The target was the coil containing protein from unclassified Zobellviridae, or possibly one domain of it.

Target sequence: MRYTNDRQVSLREYQSTEDIEECMKRRLKALKQRCRSKGWECDLTVEDMYTLYTSRHCFYSGVLLAHGKSSQHETPAWNMATIDRINPDRGYVKGNVVPCSYEFNLLKGALEGRALRCTPSQFITGMQVLLTVEREIHTCHTE

Starting binder: SQAALLKMINQMIDILQTMIARLKAKGTPAAKALIPETDKLLAEVKELKKKAEASDDPENRKTADAHAYRVLGIFIKYRKIMRQ

This is the structural model for those sequences.
């Protein structure tokens, strides 16, 4: 994935409620096949898929989600709705799935897979430092 | 270690409490709207603290990591709101 250049992004809008439902059936079938291959549990229904993929906001970042289909050969839109497993050690089960932007899902996955080598403890420490610095900027510059 | 876990949990509590205080002081509709979600997570992290003080169950670390990603998500919303 290239972060320095814009890439062609693909987003094809749903054509109808029936199109969404058909897409969710295909996505759920593929998801369950992947879960069987990985040994993950999946108890989601088509209704669950519909709710997740038509949610308005990323659970984590709050960005407005784009709803639609993407080509296997093109990069998804950065704000396209995806499903995230809150605890990656559990399956795609009710209570462990949330709507998530594609970009945040990649970030979380990279952190969990240690590609970025930043642990939760480390980024929590970093946020605490940032809040301290921001307080200094806001309070120390009052004249 | 158990000490490191409790340190991380206390850091999350401090972060959440700080953001709540600043959102209240900001007082805009967007700032007020984020407080319930932030306060709910704070309560969940405080519950984790009690469990971690009572037990070294390895599930407590996994819960802390999951909470950390939720803190990160709220932090992103918070920074956007505070720049308005």
């Amino acid at each position: 994935m290239r972060y320095t250049n814009d890439r062609q992004v693909s987003l094809r809008e749903y054509q109808s409620t029936e199109d969404i439902e058909e897409c969710m059936k295909r996505r759920l079938k593929a998801l369950k096949q992947r879960c069987r291959s990985k040994g993950w549990e999946c108890d989601l229904t088509v209704e669950d898929m519909y709710t997740l993929y038509t949610s308005r906001h990323c659970f984590y970042s709050g960005v407005l989600l784009a709803h639609g289909k993407s080509s296997q050969h093109e990069t998804p839109a950065w704000n396209m709705a995806t499903i995230d497993r809150i605890n990656p050690d559990r399956g795609y089960v009710k209570g462990n799935v949330v709507p998530c932007s594609y970009e945040f899902n990649l970030l979380k996955g990279a952190l969990e897979g240690r590609a970025l080598r930043c642990t939760p403890s480390q980024f929590i420490t970093g946020m605490q430092v940032l809040l301290t610095v921001e307080r200094e900027i806001h309070t120390c510059h009052t004249e | 270690s158990q000490a490191a876990l409790l340190k991380m949990i206390n850091q999350m509590i401090d972060i959440l409490q700080t953001m709540i205080a600043r959102l209240k002081a900001k007082g805009t509709p967007a700032a007020k709207a984020l407080i319930p979600e932030t306060d709910k997570l704070l309560a969940e992290v405080k519950e984790l603290k009690k469990k971690a003080e009572a037990s070294d169950d390895p599930e407590n670390r996994k819960t802390a990591d999951a909470h950390a990603y939720r803190v990160l998500g709220i932090f992103i919303k918070y920074r956007k709101i505070m720049r308005q």

All structures and binding effects here were predicted by a model, and experiments might show something different.

## Trial 1: R22F/K77R

Carrying R22F/K77R, the binder formed a stronger predicted interaction than the starting design. Binder R22 had hydrogen-bonded to the target's L131 backbone but sat near the like-charged R135, whereas F22 packed against E134, R135 and H138. Binder R77 added a hydrogen bond to the target's S61 backbone. Either change could have helped, and this became the template, the design receiving further mutations.

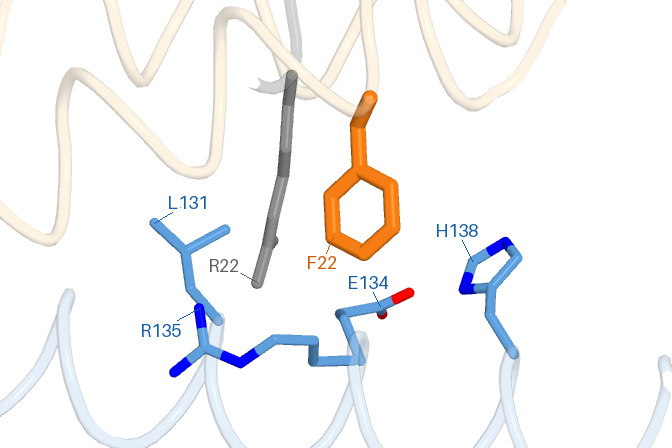
R22F beside L131, E134, R135 and H138, with the old side chain gray, the new one orange and target residues blue. In every panel, a dashed line is a polar contact in that particular model; the text follows the consensus of the predictions, so the two can differ.

## Trial 2: I15E/G73A

The prediction was that I15E/G73A weakened binding greatly, leaving no reliable pose. Binder I15, on helix 1, had rested against target I124, M127, Q128 and L131, a largely nonpolar patch where a carboxylate would be costly to bury. G73 had only grazed the target, though A73 may also have contributed.

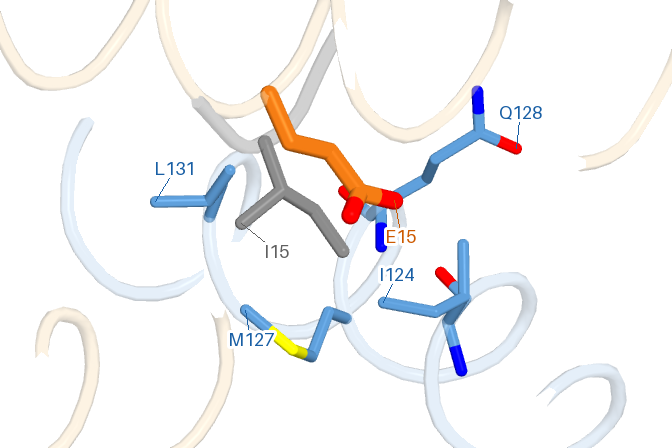
I15E with target I124, M127, Q128 and L131.

## Trial 3: A4E/L16A/F22R/R77K

A4E/L16A/F22R/R77K was expected to weaken binding, and the binder could not be placed confidently. Two mutations undid trial 1, presumably forfeiting the ring against target R135 and the hydrogen bond to S61. Binder A4 and L16 had no consistent target contact, although shortening L16 might have loosened the fold.

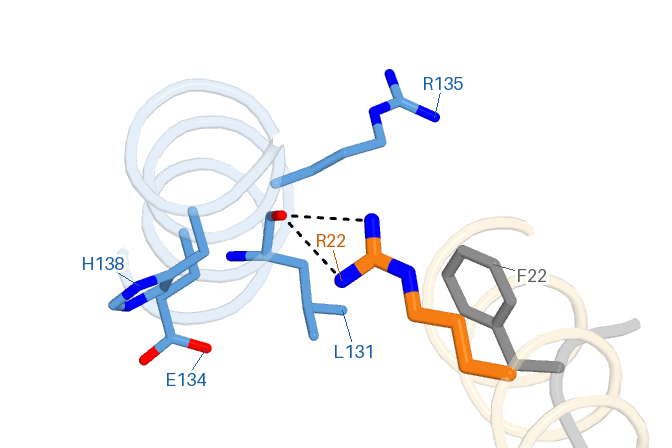
F22R with target L131, E134, R135 and H138.

## Trial 4: Q11P/Y78I

The Q11P/Y78I variant was predicted to bind far more weakly than the template, with no dependable pose. Binder Q11 had hydrogen-bonded to target T125 and Q128; proline cannot replace those bonds and tends to bend a helix. Y78I also removed a ring that had lain against target L131.

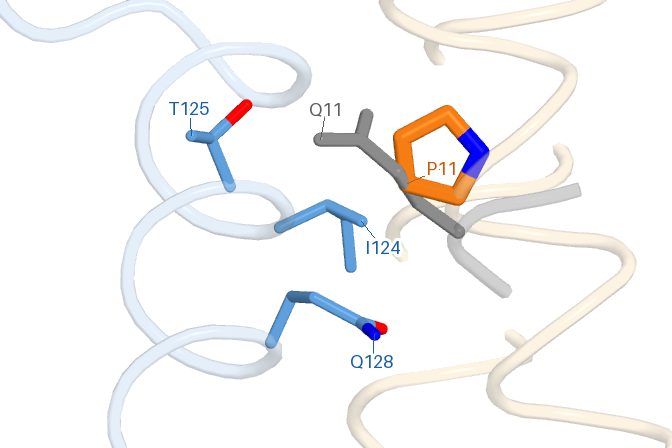
Q11P with target I124, T125 and Q128.

## Trial 5: A66S/A68F/G73Y/R77D

With A66S/A68F/G73Y/R77D applied, modelled binding was sharply reduced and the pose became uncertain. Binder A68 had fitted against target F123 and I124, while G73 skimmed Y60, S61 and F104. Two large rings there probably crowded helix 3 away from the target. Replacing R77, the partner of target S61, may have compounded this.

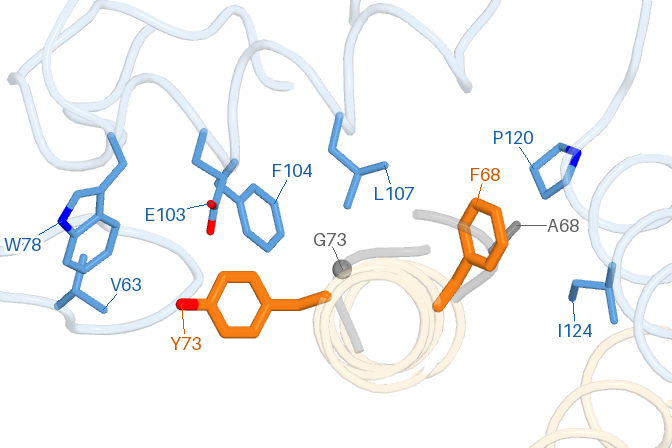
A68F/G73Y amid target V63, W78, E103, F104, L107, P120 and I124.

## Trial 6: I76T

Carrying I76T, the binder formed a predicted interaction that roughly matched the template's. Binder I76 had packed against target F104, whereas the smaller threonine only brushed S61. That packing seemed dispensable here, but the mutation was not kept.

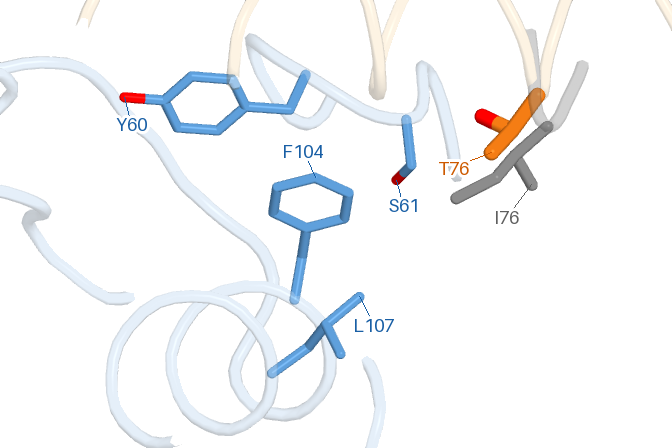
I76T with target Y60, S61, F104 and L107.

## Trial 7: L72F

The model indicated that L72F weakened binding severely, and it found no convincing pose. Binder L72 had nestled among target F104, F123 and M127. Phenylalanine is also hydrophobic, so the likely problem was shape: a larger, rigid ring in a space suited to leucine.

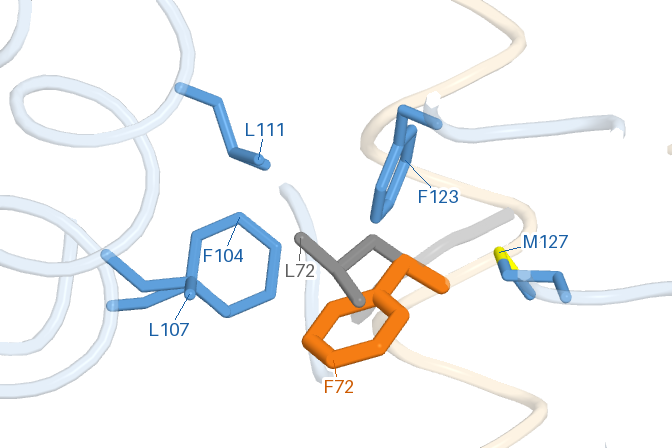
L72F among target F104, L107, L111, F123 and M127.

## Trial 8: T18D/F22V

T18D/F22V was expected to weaken binding, with the binder's placement unresolved. Binder T18 had touched target L131 and hydrogen-bonded to R135. Aspartate might pair with that arginine but would suit the leucine poorly, and valine probably lacked F22's reach toward target E134, R135 and H138.

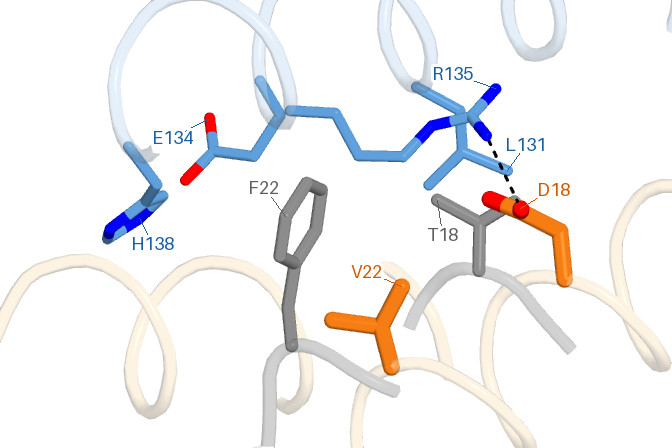
T18D/F22V with target L131, E134, R135 and H138.

## Trial 9: Q11V/A68R

The Q11V/A68R variant showed much weaker computed binding than the template and had no trustworthy pose. As with proline, valine could not supply binder Q11's hydrogen bonds. A68R put a long, charged side chain where a methyl group had met target F123 and I124. Either could explain the loss.

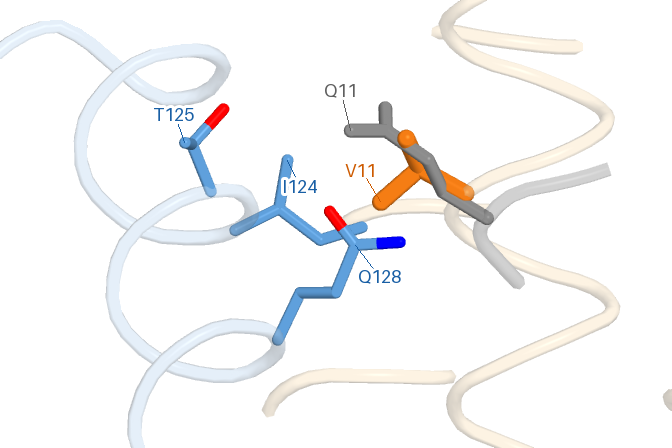
Q11V with target I124, T125 and Q128.

## Trial 10: D14S/Y69R

With D14S/Y69R applied, predicted binding fell steeply and no clear pose emerged. Binder D14 had hydrogen-bonded to target Q128 and formed a salt bridge with R135, which serine cannot do. Binder Y69 had packed against target Y60, K108, L111, P120 and F123, a surface that arginine would probably fill less well.

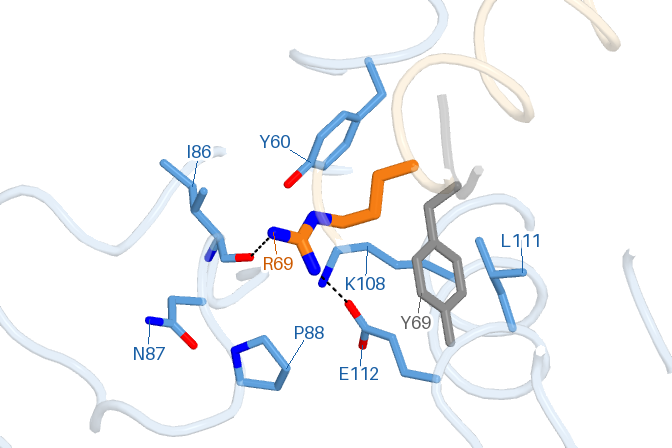
Y69R near target Y60, I86, K108, L111 and E112.

## Trial 11: M19E/K46L/R79F

Carrying M19E/K46L/R79F, the binder formed a stronger modelled interaction than the template. Binder M19 had touched target L131, while E19 made a salt bridge with R135. Binder R79, by then without a steady partner, became a phenylalanine against target M127 and L131. Position 46 stayed clear of the target.

The pose also shifted, and binder Q11 exchanged target Q128 for S121. Both the new charge pair and the nonpolar packing plausibly helped, and this became the template.

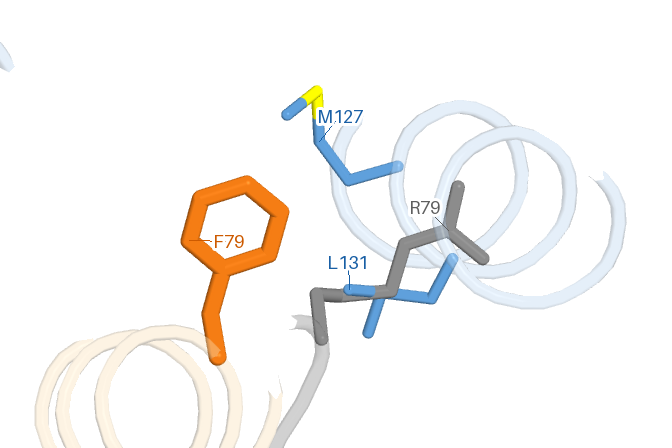
R79F with target M127 and L131, the old binder laid onto the new pose.

## Trial 12: F22E/R70F/R77L

The prediction was that F22E/R70F/R77L weakened binding greatly, leaving the pose in doubt. Binder F22 had packed against target R135, R70 had lain along the loop residues F59 and Y60, and R77 had hydrogen-bonded to the S61 backbone. Leucine cannot make that bond, but with three contacts altered together, the cause remained open.

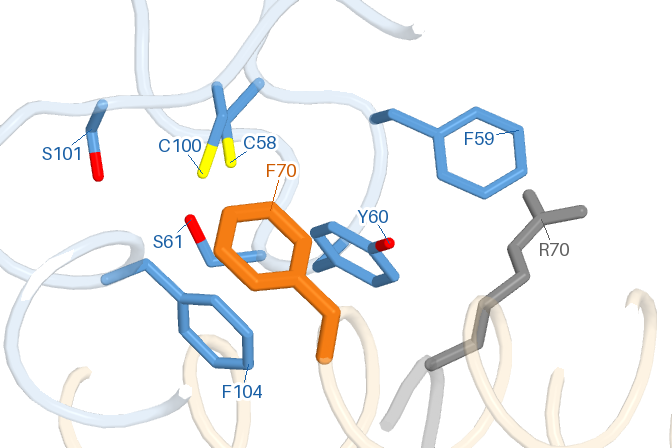
R70F near target F59, Y60, S61 and F104, the variant laid onto the template's pose.

## Trial 13: I76T

I76T, applied to the newer template, was expected to improve binding. Binder I76 had contacted target F104 and L107, and threonine retained only F104. Meanwhile, binder R77 gained contact with target V63, and Y78 hydrogen-bonded to Q128. Since the same mutation had been neutral in trial 6, the smaller side chain perhaps suited the shifted pose specifically. It was carried forward.

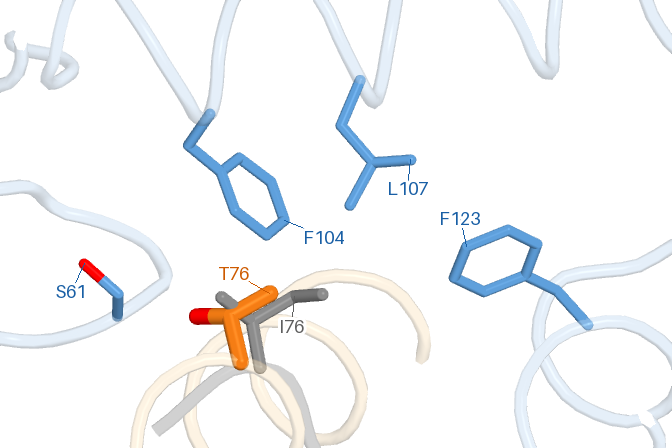
I76T with target S61, F104, L107 and F123.

## Trial 14: K24E

The K24E variant showed predicted binding on par with the template. Neither side chain made lasting target contact, so the charge reversal apparently mattered little, although binder M8 lost contact with target S121. The template was retained.

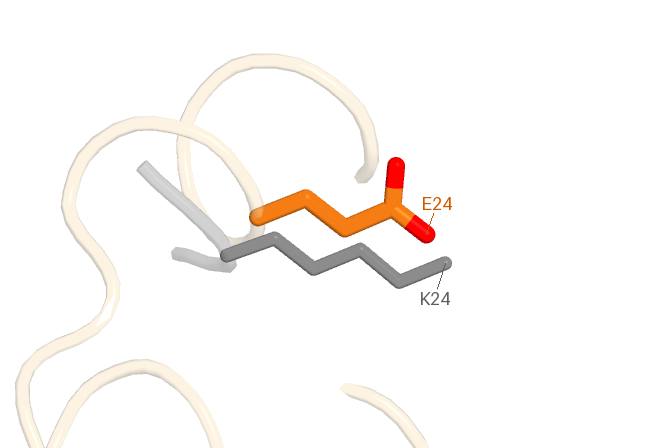
K24E, with no target residue close enough to draw.

## Trial 15: K24E/D39E/A64G

With K24E/D39E/A64G applied, computed binding was reduced. None of these binder positions engaged the target, so the contacts offered no explanation. K24E alone had been neutral and D39E was conservative, which left a suspicion that glycine destabilized helix 3.

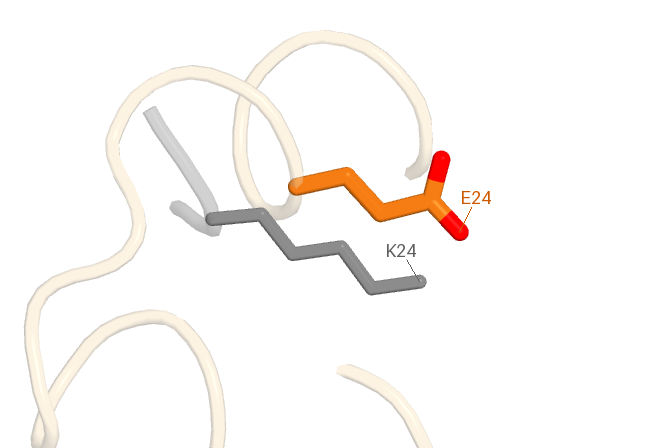
K24E, with no target residue in drawing range.

## Trial 16: A4E/D39E/A43P/R61Q

Carrying A4E/D39E/A43P/R61Q, the binder formed a stronger predicted interaction than the template, which it replaced. None of these positions contacted the target steadily, before or after. Binder Y69 gained packing against target L111 and E112, while R70 lost a hydrogen bond to the F59 backbone and R77 left V63. The benefit was presumably indirect, and no single mutation could be credited.

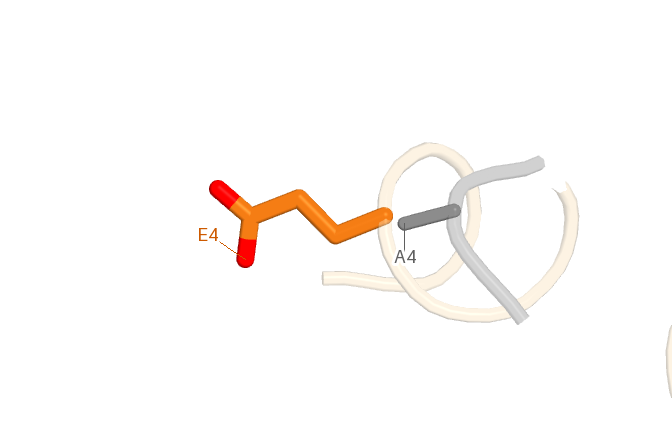
A4E, with no target residue near enough to show.

## Trial 17: Y69K

The model indicated that Y69K weakened binding substantially. Binder Y69 had packed against target Y60, F104, K108, L111, E112 and P120. Lysine formed salt bridges with target D84 and E112 and hydrogen bonds to the R85 and I86 backbone, but it lost F104, L111 and P120 and sat near the like-charged K108. Those polar gains apparently could not replace the ring's packing, consistent with the Y69R variant in trial 10.

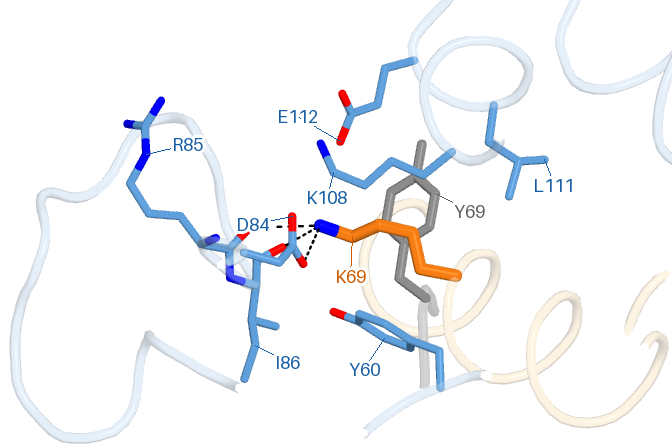
Y69K with target Y60, D84, R85, I86, K108, L111 and E112.

## Trial 18: I15T/L72V/F79E/R83V

I15T/L72V/F79E/R83V was expected to weaken binding drastically, and no credible pose remained. Binder L72 had packed against target F104, L107, F123 and I124, a space valine probably underfilled. F79E brought charge to target M127, L130 and L131, R83V removed a salt bridge partner for E134, and I15T shrank the side chain against Q128. Any of these could have contributed.

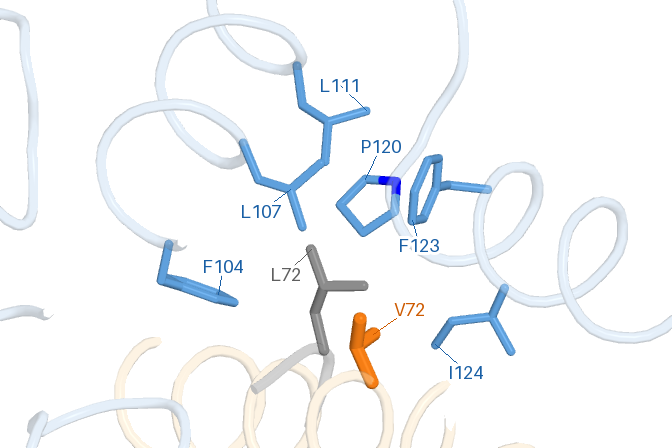
L72V among target F104, L107, F123 and I124, the variant laid onto the template's pose.

## What the target favors

The best design came from trial 16, with far better predicted binding than the start and a confidently modelled interface. It carried A4E/M19E/R22F/D39E/A43P/K46L/R61Q/I76T/K77R/R79F.

Final binder: SQAELLKMINQMIDILQTEIAFLKAKGTPAAKALIPETEKLLPEVLELKKKAEASDDPENQKTADAHAYRVLGIFTRYFKIMRQ

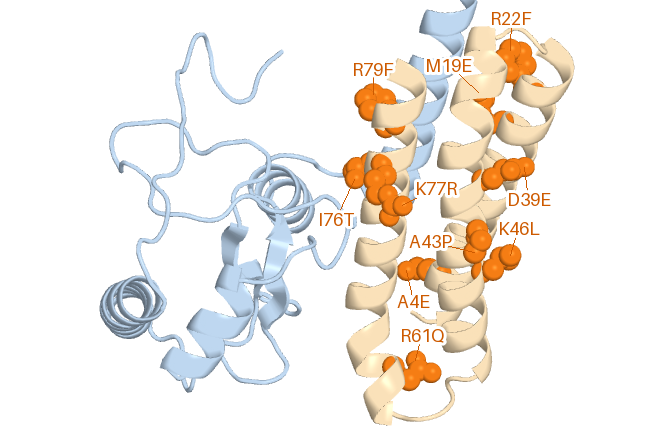
The final complex, target pale blue and binder pale orange, with side chains that differ from the start as orange spheres.

The predictions favored a well-fitted hydrophobic face on binder helix 3. Single mutations gave the clearest evidence: tyrosine over lysine at 69, leucine over phenylalanine at 72 and, in the later pose, threonine over isoleucine at 76. Binder F75, Y78, F79 and M82 extended that face across target I124, M127, L130 and L131, while M8 and I15 contributed packing from helix 1.

Around this core, the favored design used matched polar groups, though none was tested alone. Binder Q11 hydrogen-bonded to target S121 and T125, and R77 to the S61 backbone, beside R70 on the F59 and Y60 loop. Binder E19 and F22 met target R135, while K80 and R83 paired with E103 and E134.

The predictions argued against losing the ring at binder position 69 or resizing L72. Less certainly, because the mutations came in groups, they disfavored bulk at 68 and 73, acidic residues at 15 and 79, and losing the hydrogen bonds from 11 and 77.